Scientist: The target is a BrnT family toxin from Alphaproteobacteria, with this sequence: MLEWDENKSRKCLEDQGFDFSIAYDFDFTTAVIFTDDRKDYGEIRYKAFNMIGIVLYNVVFTRRGENIRIISIRRVHKKEGKHYGF

The starting nanobody, numbered sequentially along the chain, is: QVQLQESGGGLVQAGGSLRLSCAAAGRTDSIQSMGWFRQAPGKEREFVGTMYWRSGITYYADSVKGRFIISRDNAKNTVYLQMNSLKPEDTAVYYCAAVVPPRGSPRREPYWGQGTQVTVSS

The predicted pose of the binder on its target:
Amino acid sequence: MLEWDENKSRKCLEDQGFDFSIAYDFDFTTAVIFTDDRKDYGEIRYKAFNMIGIVLYNVVFTRRGENIRIISIRRVHKKEGKHYGF
Amino acid sequence: QVQLQESGGGLVQAGGSLRLSCAAAGRTDSIQSMGWFRQAPGKEREFVGTMYWRSGITYYADSVKGRFIISRDNAKNTVYLQMNSLKPEDTAVYYCAAVVPPRGSPRREPYWGQGTQVTVSS
């Protein structure tokens, strides 16, 4: 089950033209996933990369029990995607 | 395993409107997105827009944003492209595309329709 901060989702919609509900189209089971260790967040954060259709997305998330909590989502340019095998 | 058929192309005056349809048949239950590409003579095929199937979220190329609207029929595996405020530079063959992502693979080529001609006269 997905959850997120509604204020962050609204900000994403304003800045990028989509809200976090796009994550329902994101396949976490086939994503390329890394631990996000850039900063001590007090919990483990993950960076996931996968296609939705023909567009690459990066989803930052954490686990809350059996739920996935979405922290951020962005589109990824083709040049950057090649670095991750896309 | 997915067959796509476009319809609705034709000749229209600049400033006019046209609605394209794309019907999907076959193994349609795994479709992740459906959308549109176009190819003008002598140019490479370019992205127009897409709809992500679970969220309903649409995404458009900058050149058509605000003028083109993708919608779907909830009862059918059919996507539409409403093209408004058409310009001569929108003249192209329009292709429907459907993406069915494979499990365990980072990406897959879309299934393509055969295309429908749209001609916008001055």
């Amino acid at each position: 089950m997905l959850e997120w901060d509604e204020n962050k989702s609204r900000k994403c919609l304003e800045d990028q033209g989509f809200d976090f509900s796009i994550a329902y189209d994101f396949d976490f089971t086939t994503a390329v996933i890394f631990t996000d260790d850039r900063k001590d967040y007090g919990e483990i954060r993950y960076k996931a990369f996968n296609m939705i259709g023909i567009v690459l997305y990066n989803v930052v998330f954490t686990r809350r029990g059996e739920n996935i909590r979405i922290i951020s989502i962005r589109r990824v340019h083709k040049k950057e995607g090649k670095h991750y095998g896309f | 395993q997915v067959q796509l058929q476009e319809s609705g192309g034709g000749l229209v005056q600049a400033g006019g409107s046209l609605r394209l349809s794309c019907a999907a048949a076959g193994r349609t239950d795994s479709i992740q997105s459906m959308g549109w590409f176009r190819q003008a003579p002598g140019k490479e095929r370019e992205f127009v827009g897409t709809m992500y199937w679970r969220s309903g979220i649409t995404y458009y190329a900058d050149s058509v944003k605000g003028r083109f609207i993708i919608s779907r029929d909830n009862a059918k595996n059919t996507v539409y492209l409403q093209m408004n405020s058409l310009k001569p530079e929108d003249t192209a063959v329009y292709y429907c595309a459907a993406v069915v992502p494979p499990r365990g693979s980072p990406r897959r080529e879309p299934y393509w329709g055969q295309g429908t001609q749209v001609t916008v006269s001055s």

Colleague: All the structures and changes in binding here are predictions, not measurements.

Scientist: The first mutant takes the binder's tyrosine 59 to isoleucine, in CDR2. What happens?

Colleague: Tyr59 rests against the target's Val55 and Arg75. Predicted affinity falls, and the mutant has no reliable placement on the target. Isoleucine probably lacks the reach and flat face to cover both a valine and an arginine. The starting design stays the parent, the best so far on which each mutant is built.

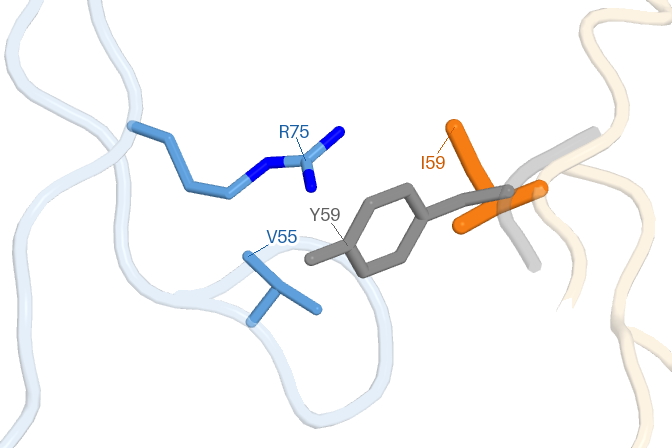
Tyrosine 59 to isoleucine near the target's Val55 and Arg75, with the old side chain gray, the new one orange and target residues blue. Each close-up shows one of several predicted models, with close polar atoms joined by dashes; the description keeps to bonds found in a majority of the models.

Scientist: What about valine 99 to isoleucine with proline 110 to valine, both in CDR3?

Colleague: Val99 touches the target's Gly53, while Pro110 has no lasting contact. The pair is computed to be favorable and becomes the parent. Ile99 still touches Gly53 and Val110 stays off the target, so the contacts don't explain the gain or say which mutation supplies it.

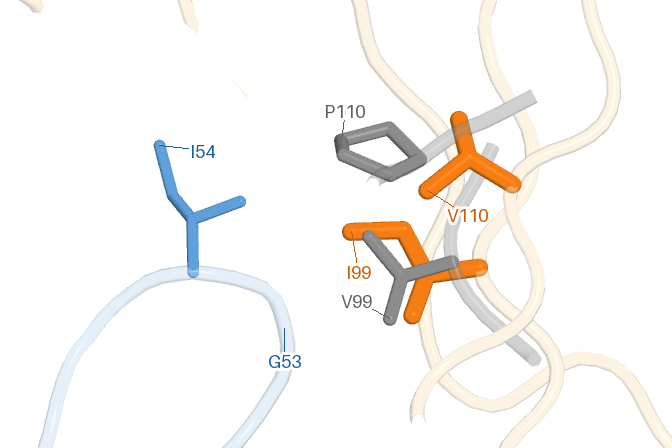
Valine 99 to isoleucine and proline 110 to valine, with the target's Gly53 and Ile54.

Scientist: And glutamine 32 to serine together with isoleucine 57 to serine?

Colleague: Gln32, in CDR1, hydrogen-bonds to the target's backbone at Asp25 and Gly53 and leans on its Ile52. The binder's Ile57, in CDR2, lies against the target's Phe18 and Ile22. Predicted affinity falls sharply, leaving the pose uncertain. Serine may be too short for the first job and too polar for the second, but this mutant can't separate the two.

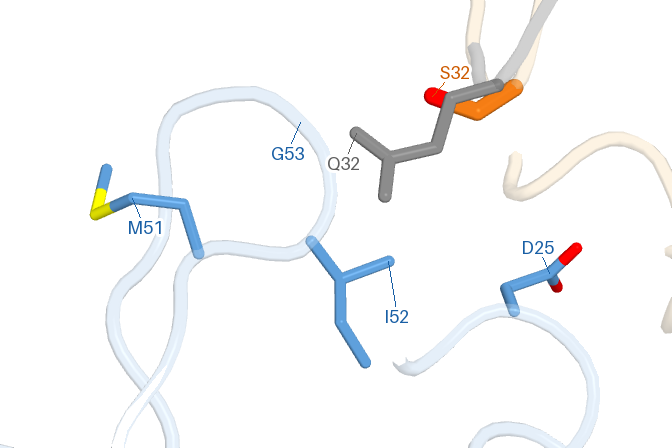
Glutamine 32 to serine, with the target's Asp25, Met51, Ile52 and Gly53.

Scientist: How does tyrosine 52 to valine fare?

Colleague: The binder's Tyr52, in CDR2, sits among the target's Ile22, Asp25, Ile52 and Tyr57, and hydrogen-bonds to that tyrosine. The mutation is computed to be strongly unfavorable, and no dependable pose emerges. Valine presumably leaves the space underfilled, and its side chain cannot make the hydrogen bond.

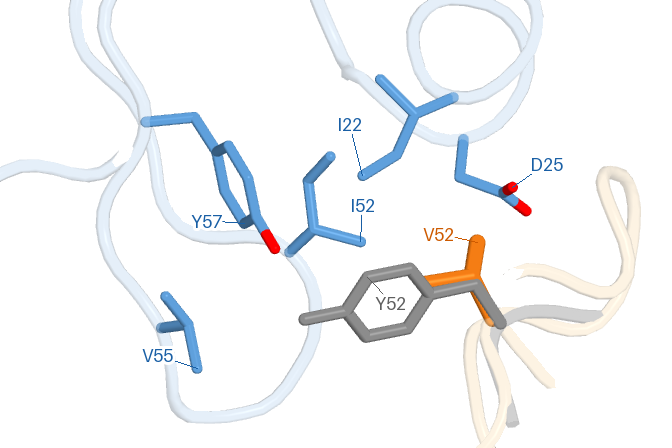
Tyrosine 52 to valine, laid onto the parent's pose, with the target's Ile22, Asp25, Ile52, Val55 and Tyr57.

Scientist: Back in CDR3, what of isoleucine 99 to leucine plus arginine 108 to isoleucine?

Colleague: Ile99 touches the target's Gly53, and Arg108 lies along its Met51 and hydrogen-bonds to that residue's backbone. There is a large fall in predicted affinity, with no trustworthy pose. Isoleucine can't replace arginine's hydrogen bond, and leucine branches differently from the residue it replaces, so either could be responsible.

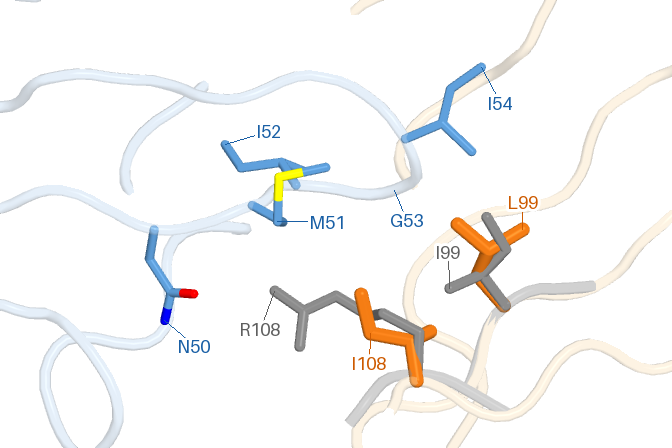
Arginine 108 to isoleucine and isoleucine 99 to leucine, laid onto the parent's pose, with the target's Asn50 through Ile54.

Scientist: Suppose we change tyrosine 59 to valine.

Colleague: That replaces the ring lying on the target's Val55 and Arg75. Predicted affinity falls steeply. Val59 loses those contacts and only grazes the target's Tyr57. The binder's Tyr52 gains a hydrogen bond to the backbone of the target's Ile52, without making up the loss. As with isoleucine, a short branched side chain seems unable to span this surface.

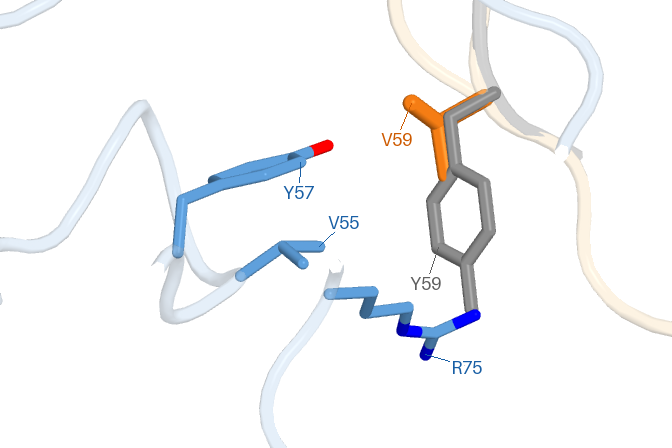
Tyrosine 59 to valine, with the target's Val55, Tyr57 and Arg75.

Scientist: What does tyrosine 52 to arginine do?

Colleague: The parent's ring contacts the target's Ile22, Asp25, Ile52 and Tyr57, with its hydrogen bond to Tyr57. This is computed to be highly unfavorable, and the binder's position becomes unclear. Arginine could in principle pair with Asp25, but a flexible, charged chain is probably a poor substitute for a rigid ring and hydroxyl between isoleucines.

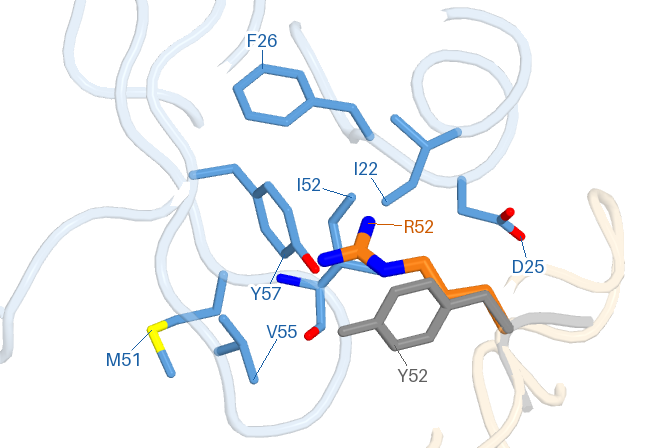
Tyrosine 52 to arginine, laid onto the parent's pose, with target residues including Ile22, Asp25, Ile52 and Tyr57.

Scientist: And isoleucine 57 to serine by itself?

Colleague: The binder's Ile57 covers the target's Phe18 and Ile22. Predicted affinity falls a long way, with no settled pose. Small, polar serine likely leaves that hydrophobic patch uncovered. This mutation alone could account for the earlier double mutant's loss, so the effect of serine at 32 remains unknown.

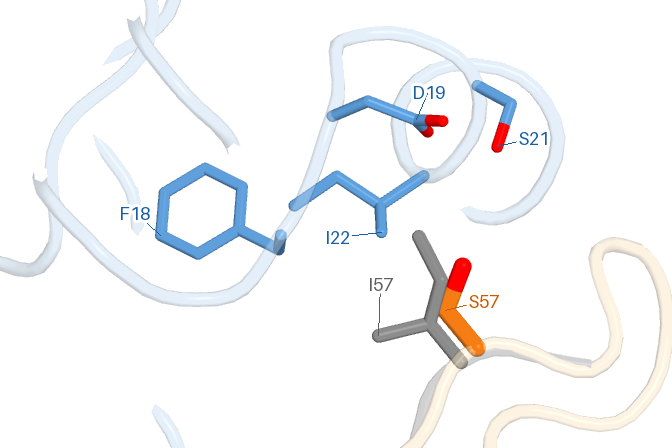
Isoleucine 57 to serine, with the target's Phe18, Asp19, Ser21 and Ile22.

Scientist: Next is tryptophan 53 to arginine, in CDR2.

Colleague: Trp53 hydrogen-bonds to the target's Asp25 through its own backbone. The mutation is computed to be favorable, and this mutant becomes the parent. Arg53 only brushes Asp25, while the binder's Ile99 and framework Phe37 pick up contact with the target's Ile54. A positive charge may suit the nearby aspartate, but no salt bridge appears, so the gain could instead come from a small shift in how the binder sits.

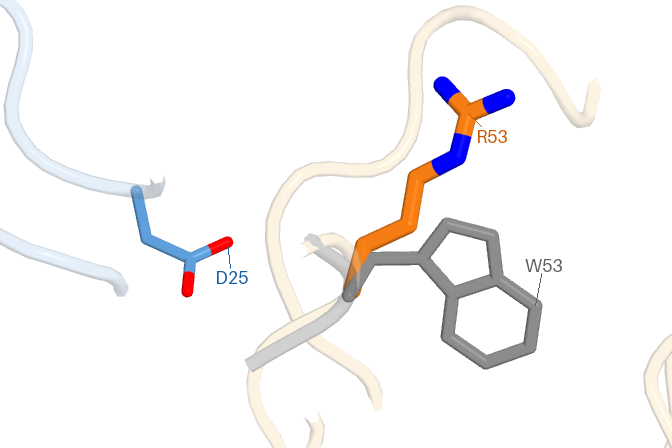
Tryptophan 53 to arginine, with the target's Asp25.

Scientist: What about proline 101 to alanine, in CDR3?

Colleague: Pro101 makes no persistent contact with the target. Predicted affinity rises, and the mutation is carried forward. Ala101 makes none either, but the binder's Arg103 now hydrogen-bonds to the target's backbone at Tyr24 and Phe26, and the backbone of Arg53 bonds to Asp25. The binder's Arg108 gives up hydrogen bonds to the target's Asn50 and Met51 backbone. Removing proline's constraint may let the loop settle differently.

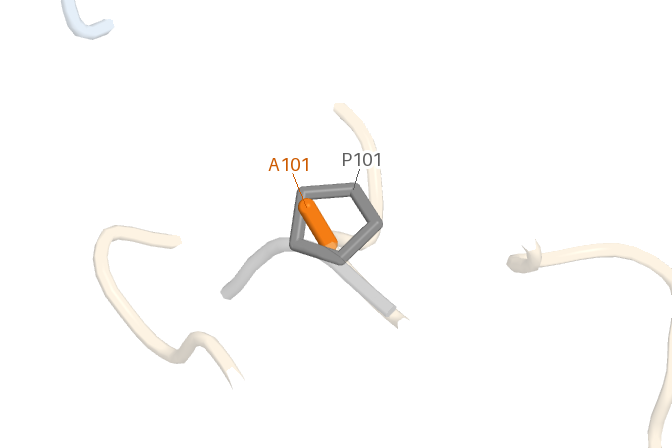
Proline 101 to alanine, with no target residue close enough to be drawn.

Scientist: Then arginine 108 to asparagine?

Colleague: In this parent, Arg108 lies against the target's Met51 and hydrogen-bonds to the backbone of its Gly53. The change is computed to be very unfavorable. Asn108 keeps the Gly53 bond but loses Met51. The binder's Gln32 also loses its bond to the target's Asp25 backbone, and Arg103 its bonds to Tyr24 and Phe26. Arginine's long chain may help hold the surrounding loops in place, beyond supplying a hydrogen bond.

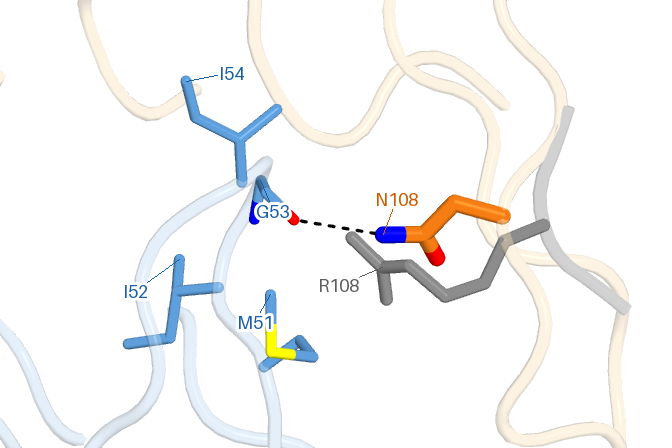
Arginine 108 to asparagine, with the target's Met51, Ile52, Gly53 and Ile54.

Scientist: How about glutamine 32 to asparagine?

Colleague: Gln32 bridges the target's backbone at Asp25 and Gly53 and touches its Ile52. Predicted affinity is essentially unchanged, so the parent keeps glutamine. Asn32 preserves the backbone bonds but drops the Ile52 contact, which suggests the amide matters more than the extra carbon.

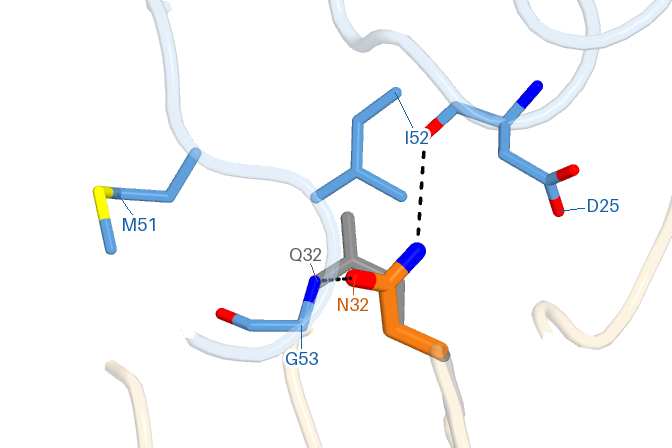
Glutamine 32 to asparagine, with the target's Asp25, Met51, Ile52 and Gly53.

Scientist: And serine 55 to threonine combined with tyrosine 59 to lysine?

Colleague: Ser55, in CDR2, hydrogen-bonds to the target's Asp25 with both its backbone and its side chain, and Tyr59 rests on the target's Val55 and Arg75. Predicted affinity falls heavily, and the complex is poorly defined. Lysine removes the ring and puts a positive charge near Arg75, while threonine's methyl might crowd Asp25. Neither can be singled out.

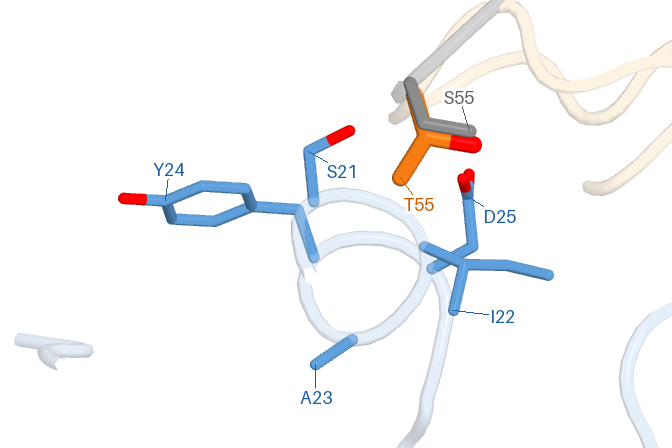
Serine 55 to threonine, laid onto the parent's pose, with the target's Ser21 through Asp25.

Scientist: What happens with tyrosine 52 to leucine?

Colleague: Tyr52 fills the space among the target's Ile22, Asp25, Ile52 and Tyr57, hydrogen-bonding to the last. Leucine is computed to be markedly unfavorable and yields no credible pose. It is larger than valine but has neither ring nor hydroxyl, so hydrophobic bulk alone appears insufficient.

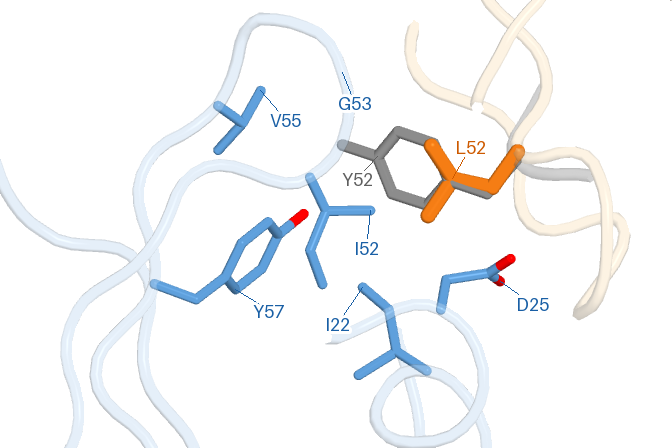
Tyrosine 52 to leucine, with target residues including Ile22, Asp25, Ile52 and Tyr57.

Scientist: And serine 55 to histidine?

Colleague: The binder's Ser55 holds the target's Asp25 through its backbone and hydroxyl. Again predicted affinity falls greatly, and the pose can't be pinned down. Histidine can donate a hydrogen bond, but its ring is probably too bulky for serine's close approach.

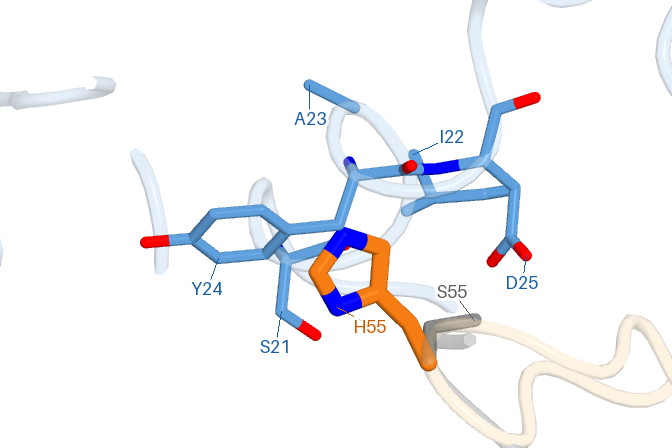
Serine 55 to histidine, laid onto the parent's pose, with the target's Ser21 through Asp25.

Scientist: What about tyrosine 52 to phenylalanine?

Colleague: That removes only the hydroxyl from the residue touching the target's Ile22, Asp25, Ile52 and Tyr57. It is computed to be strongly unfavorable. Phe52 keeps those contacts and adds the target's Val55, but loses the hydrogen bond to Tyr57. That points to the hydroxyl as important, consistent with the valine, arginine and leucine mutants.

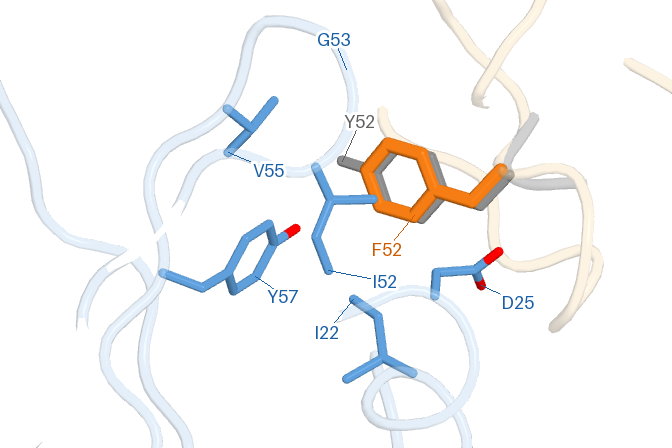
Tyrosine 52 to phenylalanine, with target residues including Ile22, Asp25, Ile52, Val55 and Tyr57.

Scientist: Which design comes out best overall?

Colleague: The one carrying tryptophan 53 to arginine, valine 99 to isoleucine, proline 101 to alanine and proline 110 to valine. Its predicted affinity is far above the starting design's, and its interface is modelled with confidence. Its sequence is: QVQLQESGGGLVQAGGSLRLSCAAAGRTDSIQSMGWFRQAPGKEREFVGTMYRRSGITYYADSVKGRFIISRDNAKNTVYLQMNSLKPEDTAVYYCAAIVAPRGSPRREVYWGQGTQVTVSS

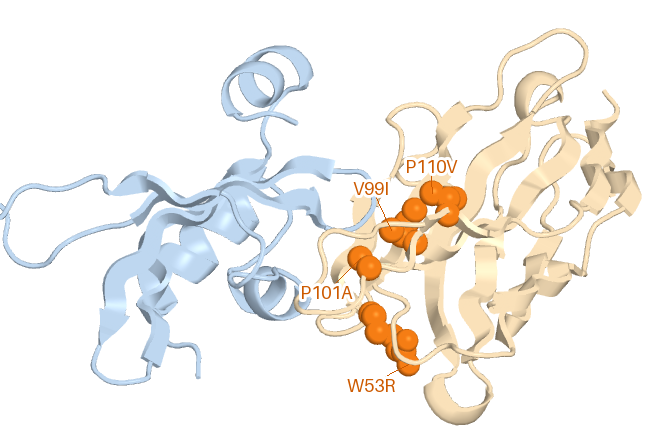
The whole final complex, with the target pale blue, the binder pale orange and the side chains that differ from the start as orange spheres.

Scientist: So what does this target want from a binder?

Colleague: The predictions favor keeping the core of CDR2: tyrosine at 52, hydroxyl included, to bond with the target's Tyr57; small serine at 55 against its Asp25; hydrophobic isoleucine at 57 over its Phe18 and Ile22; and tyrosine at 59 across its Val55 and Arg75. Position 32 suits an amide, glutamine or asparagine, facing the target's backbone, and 108 suits a long arginine reaching Met51 and Gly53. The binder's Phe37, Phe47 and Ile99 surround the target's Ile54, and Arg103 bonds to the backbone at Tyr24 and Phe26, though none of these is tested by a single mutation.

The predicted gains come from positions with little or no side-chain contact, such as arginine at 53 and alanine at 101. What the predictions disfavor is replacing Tyr52, even with phenylalanine, putting a bulky ring at 55, making 57 small and polar, or shortening the side chains at 59 and 108.